The target is the polymerase beta nucleotidyltransferase domain-containing protein from a Latescibacteria bacterium; the sequence used here may be one domain of it: MFETDVLDRALKARRGQRNRERVALIDHVASALRVCREKYGVREAFIVGSLIFPHRWDHKSDVDVAIGGASNHILDVMKVVEDVVERDVDVIDLDLHMSADRFRKKGMKIYG

The binder is a nanobody, a single antibody domain of 125 residues, which starts out as: QVQLVESGGGLVQTGGSLRLSCAASGRTSSLFQMGWFRQAPGKEREFVSSIVLLANVTFYANSVKGRFTISRDNAKNTVYLQMNSLKAEDTAVYYCAASGPLNGVLLTVDEAQYWGQGTQVTVSS

Predicted structure:
Amino acid sequence: MFETDVLDRALKARRGQRNRERVALIDHVASALRVCREKYGVREAFIVGSLIFPHRWDHKSDVDVAIGGASNHILDVMKVVEDVVERDVDVIDLDLHMSADRFRKKGMKIYG
Amino acid sequence: QVQLVESGGGLVQTGGSLRLSCAASGRTSSLFQMGWFRQAPGKEREFVSSIVLLANVTFYANSVKGRFTISRDNAKNTVYLQMNSLKAEDTAVYYCAASGPLNGVLLTVDEAQYWGQGTQVTVSS
């Protein structure tokens, strides 16, 4: 009983810490995407993938973003976001993607 | 809590150069952007330059473009402002400022969460 209680509290604390890390990462990605709006004229931006789902994300997860109005700047956006978050970033081009409306509907909208 | 300490101010002749430093300590991993503001006597504090940490994206006020360069030392959480071709109108107290993620893009007086105490820059003829 006492050992189970200690384990339960440790697991809950770990989940809380992981969620705080995820939210902080979302905030940094969102700010990086706003910088890309200013520098490259990105018209719409979303965070997608595991980052927006608490139970699917861990500290090893890639960052996925979807952007529109910036097909000529996909690699520029990738570099800014990757440098800010110091991990691999996948960038989905909403202007070219067959399922773009699904990303707009289900993603976390940052702007546009 | 983040603490910012400026250094490098002083007296310099027109056309000269100075390099300001701002060392950040404390919970610096929460920061997104650092920068410099200045305030001349009787005037409002104004933006000079800022840098998005890690990505090294820089912004400059029009009055300093081409003369000032902002940069960062990754290892020391230190931001520098290299000021060249100094003019009398550059005379001011220079303040380091920092913030975590912003709703806007530019670091503004209202968005800055942390400030240093300031360092005087005086440009004389």

Residues in both chains are numbered sequentially along the sequences shown, so the nanobody numbers do not follow an antibody scheme. Every structure and every outcome below is computed, and none of it is a laboratory result.

The site on the target is mostly helical. One stretch runs from Asp27 through His28, Ser31, Ala32, Arg34, Val35 and Glu38 to Lys39. A second contributes Val80, Asp83 and Val84, with Glu86 in a loop just beyond. It is a mixed surface: valines and an alanine make greasy patches, while acids and bases surround them.

The starting nanobody meets this surface with all three of its variable loops. In CDR1, Phe32 lies against Ser31, Ala32, Val35 and Val84. In CDR2, Leu54 touches Val84 and Glu86, Val57 touches Val35 and Lys39, and Phe59 rests on Lys39, while the backbone of Thr58 hydrogen-bonds to Lys39. In CDR3, Pro101 meets Asp27 and His28, the backbones of Leu102 and Asn103 hydrogen-bond to the target, and Val105 covers Arg34, Val35 and Glu38. In each round below, a change is made to the current lead, the best design so far, and compared with it.

## Round 1: F32L

Can leucine stand in for the aromatic Phe32 of CDR1?

Prediction: F32L is a far poorer predicted binder, and the starting design remains the current lead. Phe32 sits against the target's Ser31, Ala32, Val35 and Val84. With leucine there, the model no longer settles on a trustworthy placement, so there are no new contacts to compare. Leucine is also greasy, so the likely problem is that it lacks the size and shape of the phenylalanine ring.

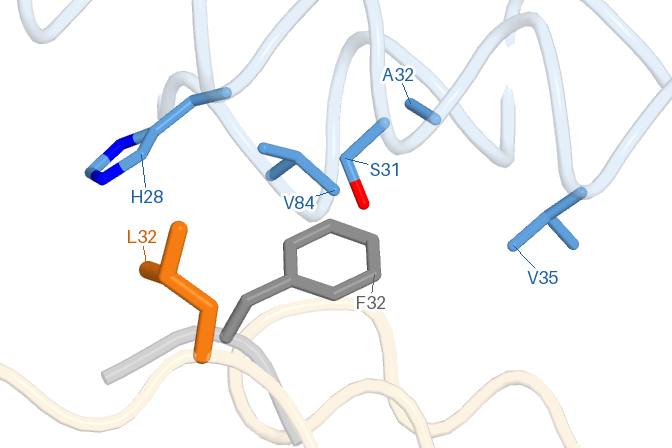
F32L in CDR1, with the old side chain gray, the new one orange, and the target's His28, Ser31, Ala32, Val35 and Val84 blue. Throughout, dashed lines are the polar contacts of just the one model drawn; the text goes by what most predictions agree on, which may be fewer bonds.

## Round 2: N103G

What if Asn103, in the middle of CDR3, gives up its side chain and becomes glycine?

Prediction: affinity rises by a large margin in the model, and N103G is carried forward as the current lead. The hydrogen bond from the backbone at 103 to the target's Arg34 is there before and after. The differences lie elsewhere: Val52 and Phe59 now reach Val35, and Val57 reaches Val80. In exchange, Phe32 loses Ala32, Leu54 loses Glu86 and Pro101 loses Asp27. Glycine is small and flexible, which may let the loop settle so that CDR2 sits closer to the target's valines.

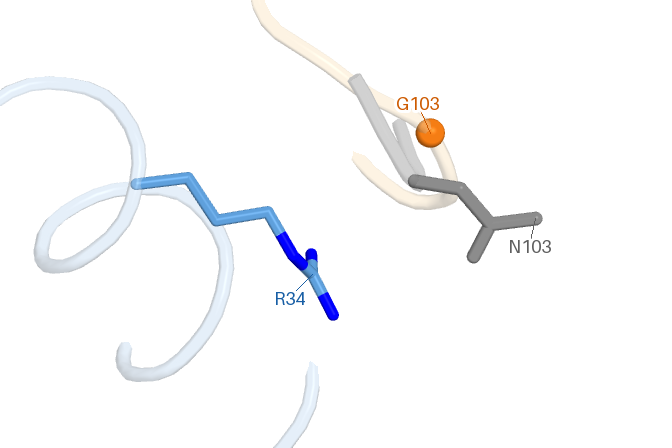
N103G in CDR3, near the target's Arg34.

## Round 3: L102G

Next door, does Leu102 also do better as glycine, leaving two glycines side by side?

Prediction: L102G is expected to be a stronger binder, by a clear but not dramatic step, and it joins N103G in the current lead. In the previous lead, Leu102 lies against the target's Asp27. Gly102 instead offers its backbone, hydrogen-bonding to Ser31 and Arg34, and Pro101 takes over the contact with Asp27. Pro101's own backbone hydrogen bond to Ser31 goes, as does Val57's contact with Val80. A greasy leucine is a poor match for a charged aspartate, which may be part of the reason.

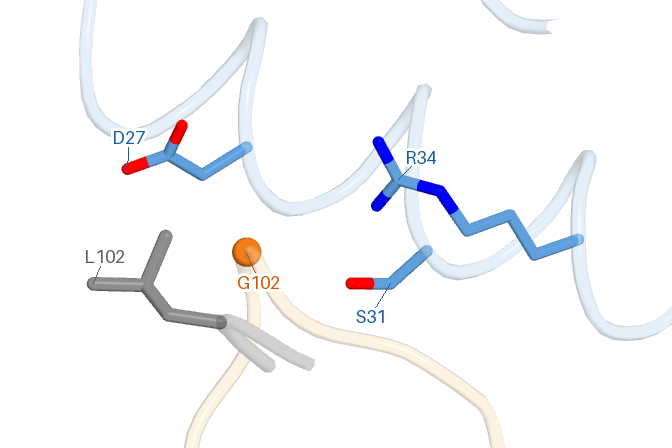
L102G in CDR3, near the target's Asp27, Ser31 and Arg34.

## Round 4: V52A

How much does Val52 in CDR2 matter, if trimming it to alanine removes only two carbons?

Prediction: V52A is expected to be a much weaker binder, so valine stays. Val52 touches a single target residue, Val35, in a contact between two greasy side chains. The alanine version gets no reliable placement on the target. Alanine is probably too small to fill the space that valine occupies, though one lost contact seems a modest cause for so large a fall.

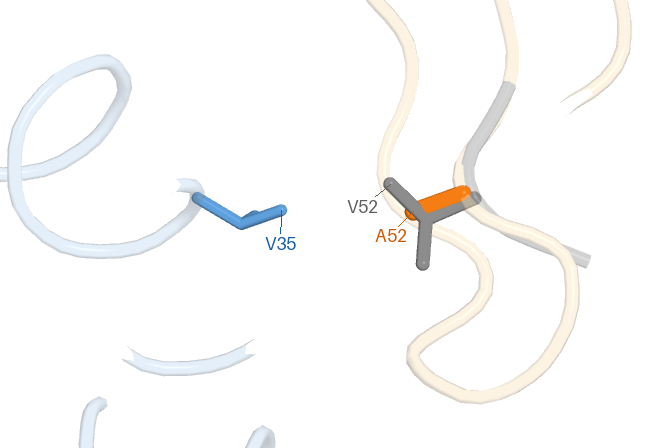
V52A in CDR2, laid onto the earlier design's pose, near the target's Val35.

## Round 5: V105T

Does Val105 in CDR3 tolerate threonine, which is nearly the same size but carries a hydroxyl group?

Prediction: affinity falls in the model, plainly though not drastically, and Val105 is kept. The listed contacts are identical: both side chains lie against the target's Arg34, Val35 and Glu38. The contacts alone therefore do not explain the drop. Polarity is the likely difference, since threonine's hydroxyl is less at home against Val35.

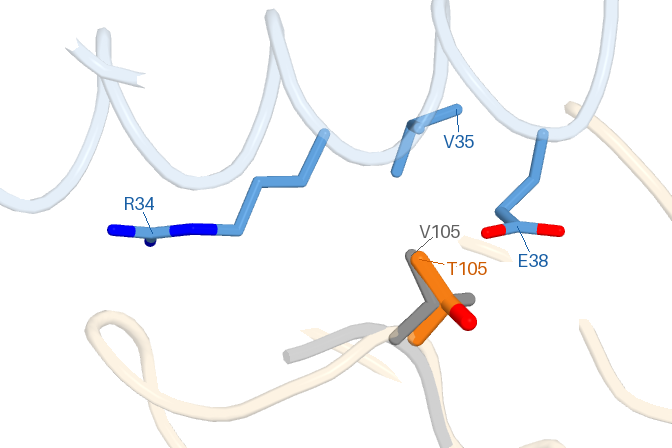
V105T in CDR3, near the target's Arg34, Val35 and Glu38.

## Round 6: Q113A

What does Gln113, at the far end of CDR3, contribute if it is cut back to alanine?

Prediction: Q113A leaves predicted affinity about where it was, and the current lead is unchanged. Neither glutamine nor alanine holds a lasting contact with the target here. A residue that does not reach the partner can often change without much effect on binding, and that fits this result.

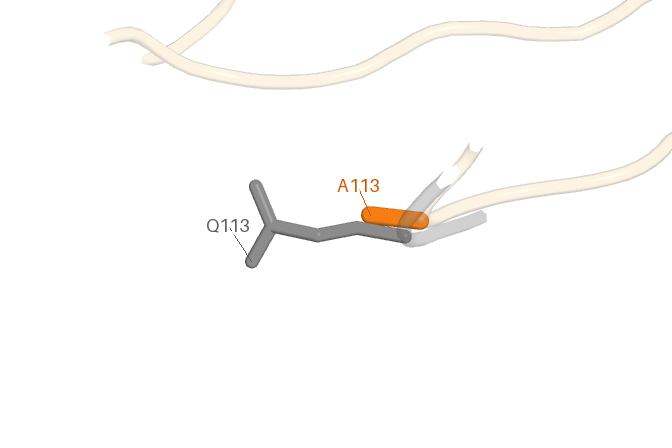
Q113A in CDR3, with no target residue close enough to be drawn.

## Round 7: G103N

With Gly102 now in place, does it matter if Gly103 goes back to the original asparagine?

Prediction: G103N comes out level with the current lead, which keeps its glycine. Gly103 makes a backbone hydrogen bond to the target's Arg34; Asn103 shows only light contact with Ser31 and Arg34. The same swap in the other direction brings a large predicted gain in round 2, when residue 102 is still leucine. The value of glycine at 103 therefore seems to depend on its neighbor, perhaps because Gly102 already gives the loop the freedom it needs.

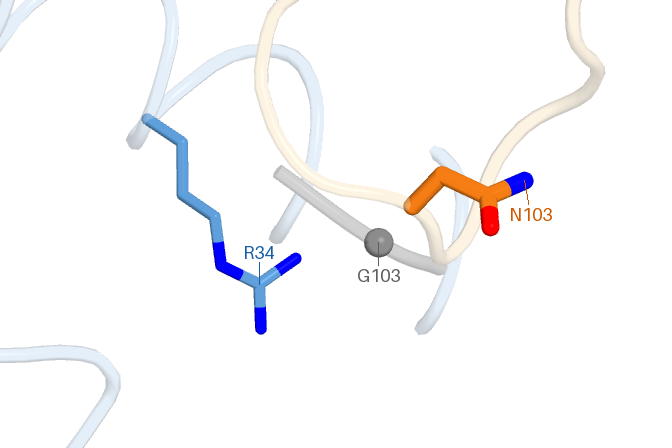
G103N in CDR3, near the target's Arg34.

## Round 8: F32W

If leucine is a poor substitute for Phe32, is a larger aromatic, tryptophan, a better one?

Prediction: F32W is a far poorer predicted binder, and phenylalanine stays. In the current lead, Phe32 touches the target's Ser31, Val35 and Val84. The tryptophan version loses any dependable placement. Tryptophan keeps the aromatic character, so that alone is not enough; its extra bulk probably does not fit.

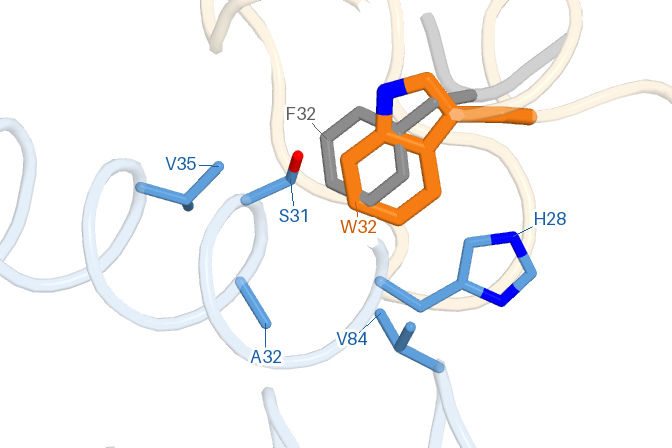
F32W in CDR1, near the target's His28, Ser31, Ala32, Val35 and Val84.

## Round 9: F32I

And isoleucine, a branched, greasy side chain, at the same position?

Prediction: affinity falls sharply in the model, and Phe32 remains in the current lead. Once more the contacts with Ser31, Val35 and Val84 give way to a complex the model cannot place with confidence. Leucine, isoleucine and tryptophan all fail here in the predictions, which suggests a pocket suited to the size and flat shape of phenylalanine rather than to any greasy residue.

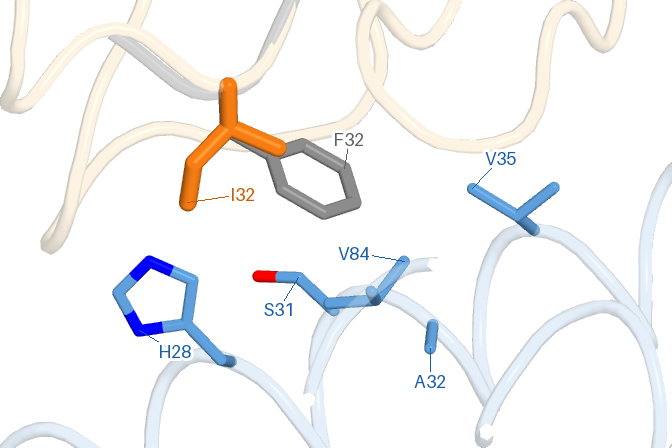
F32I in CDR1, laid onto the earlier design's pose, near the target's His28, Ser31, Ala32, Val35 and Val84.

## Round 10: L107K

Leu107 in CDR3 lies close to an acidic part of the target. Does a positively charged lysine do better there?

Prediction: L107K brings no real shift in predicted affinity, so leucine stays in the current lead. Leu107 rests against the target's Glu38, and Lys107 forms a salt bridge with that same residue. Opposite charges suit each other, but Val105 loses its contact with Arg34 in the process. The gain and the loss may roughly cancel.

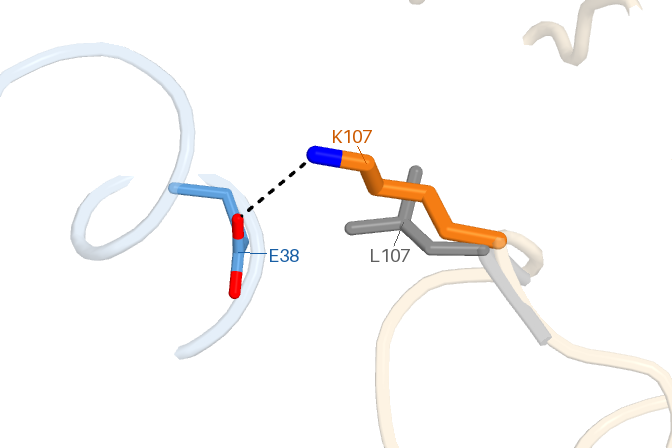
L107K in CDR3, near the target's Glu38.

## Round 11: F59Y

Phe59 in CDR2 becomes tyrosine, the same ring with a hydroxyl added. Is that small addition harmless?

Prediction: F59Y is expected to be a far weaker binder, and the current lead keeps Phe59. That phenylalanine lies across the target's Val35, Glu38 and Lys39, and the tyrosine version has no pose worth reading in detail. The hydroxyl adds both polarity and a little size, and either could be unwelcome beside Val35. The contacts cannot say which.

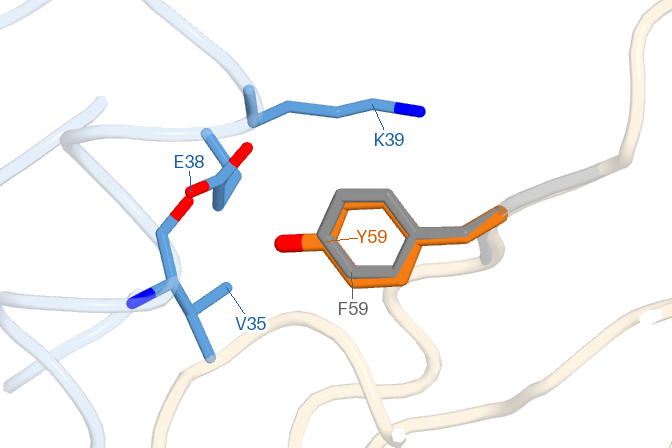
F59Y in CDR2, laid onto the earlier design's pose, near the target's Val35, Glu38 and Lys39.

## Round 12: V57F

Can Val57, also in CDR2, grow into phenylalanine and cover more of the target?

Prediction: V57F is a much poorer predicted binder, and valine is retained. Val57 touches the target's Val35 and Lys39. With phenylalanine, the model offers no convincing arrangement. Both side chains are greasy, so size is the likelier trouble: the space here seems to suit a compact residue.

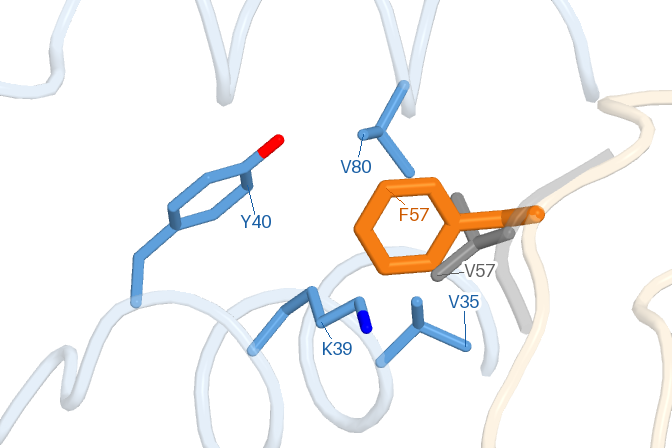
V57F in CDR2, near the target's Val35, Lys39, Tyr40 and Val80.

## Round 13: G102E and G104H

Two CDR3 glycines take on side chains together, through G102E and G104H. Can the loop absorb both?

Prediction: affinity drops steeply in the model, and both glycines stay. Gly102 hydrogen-bonds through its backbone to the target's Ser31 and Arg34, while Gly104 only brushes Arg34. Neither contact can be followed into the double variant, whose placement is unreliable. Both changes add bulk where there is almost none, which may crowd the loop, but the pair is never split, so the blame cannot be assigned.

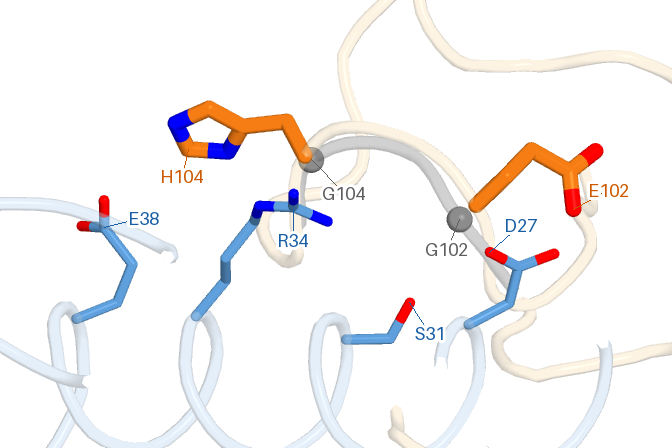
G102E and G104H in CDR3, laid onto the earlier design's pose, near the target's Asp27, Ser31, Arg34 and Glu38.

## Round 14: L54K and T108S

Here a CDR2 change, L54K, is paired with a CDR3 change, T108S. What does the pair do?

Prediction: together they make a better predicted binder, by a clear step, and both are carried into the current lead. Leu54 touches the target's Val84. Lys54 keeps that contact, and adds Glu86, with which it forms a salt bridge. Residue 108 has no lasting contact with the target as threonine or as serine. The new pairing of opposite charges is a plausible source of the gain, but neither change is tested alone.

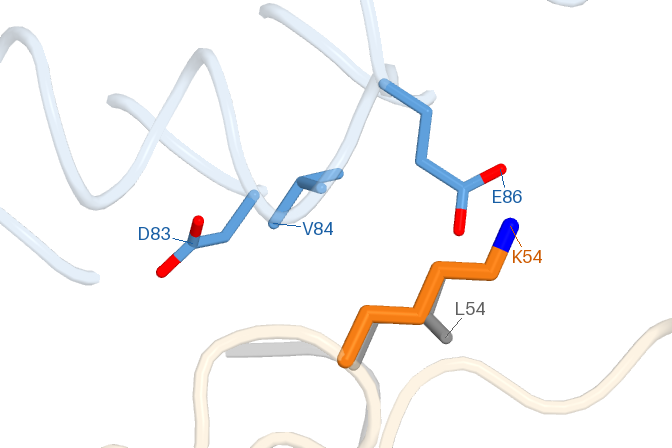
L54K in CDR2, from the pair L54K and T108S, near the target's Asp83, Val84 and Glu86.

## Round 15: V52G and G104R

What if Val52 loses its side chain entirely, V52G, while Gly104 gains a long, charged one, G104R?

Prediction: this pair is expected to bind far more weakly, and the current lead stands. Val52 touches the target's Val35, and Gly104 has only slight contact with Arg34; the double variant has no pose firm enough to compare. Losing the valine fits with round 4, where alanine alone is already costly. Placing an arginine near the target's own Arg34 brings like charges together, which may also hurt, but the two effects are not separated.

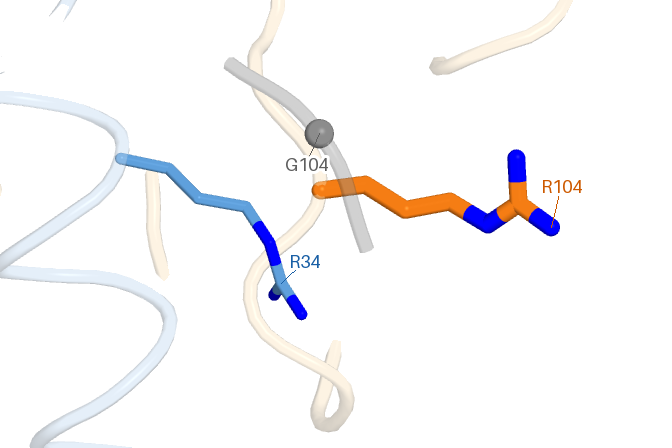
G104R in CDR3, from the pair V52G and G104R, laid onto the earlier design's pose, near the target's Arg34.

## Round 16: A55Y and P101K

Finally, Ala55 in CDR2 becomes a large aromatic, A55Y, and Pro101 in CDR3 becomes a charged lysine, P101K. Do they find new partners?

Prediction: the pair is a far poorer predicted binder, and neither change is kept. Ala55 lies lightly against the target's Val80, Asp83 and Val84, and Pro101 sits on Asp27 and His28. A lysine could in principle pair with Asp27, yet the model gives no dependable complex in which to see it. Tyrosine's bulk in place of small Ala55 is one possible cause and the loss of Pro101 is another; the result does not choose between them.

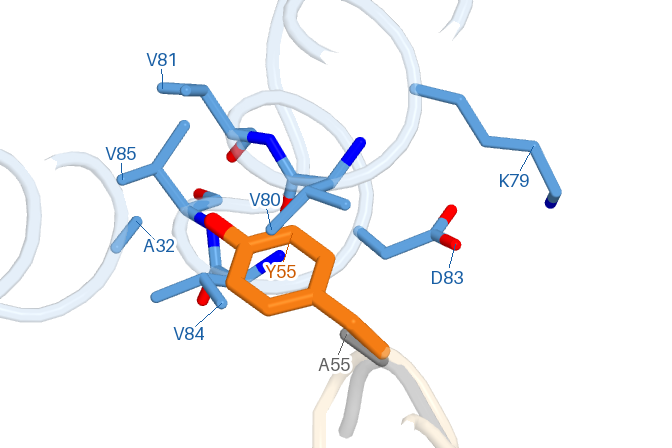
A55Y in CDR2, from the pair A55Y and P101K, laid onto the earlier design's pose, near the target's Ala32, Lys79, Val80, Val81, Asp83, Val84 and Val85.

## The best design

The lead from round 14 is the best overall. It carries L54K, L102G, N103G and T108S, and is a far better predicted binder than the starting design: QVQLVESGGGLVQTGGSLRLSCAASGRTSSLFQMGWFRQAPGKEREFVSSIVLKANVTFYANSVKGRFTISRDNAKNTVYLQMNSLKAEDTAVYYCAASGPGGGVLLSVDEAQYWGQGTQVTVSS

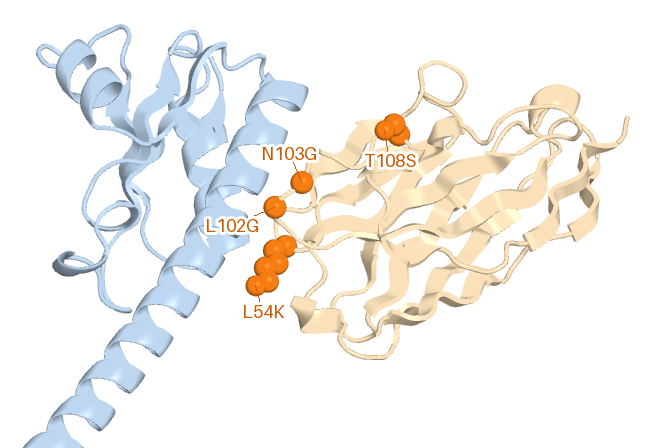
The whole complex, with the target pale blue, the nanobody pale orange, and the side chains that differ from the start as orange spheres.

## What this target wants from a binder

The predictions favor a greasy core built around the target's Val35, with side chains of quite specific size. Position 32 wants phenylalanine: leucine, isoleucine and tryptophan all do far worse. Position 59 also wants phenylalanine, not tyrosine. Positions 52 and 57 favor valine; alanine is too little at 52, and phenylalanine appears too much at 57. Position 105 prefers valine to the more polar threonine.

Around that core, backbone and charge matter more. Glycine is favored over leucine at 102, where the backbone can hydrogen-bond to the target. At 103, glycine helps greatly beside Leu102 but is no better than asparagine beside Gly102. Lysine at 54 suits the acidic Glu86, although its gain is shared with T108S. A salt bridge is no guarantee, however: lysine at 107 pairs with Glu38 and gains nothing overall.

The predictions advise against resizing the greasy contacts or adding polarity to them. Bulk or charge at 55, 101, 102 and 104 also looks risky, though those warnings come largely from paired changes. Position 113, which does not touch the target, looks free to vary, at least to alanine.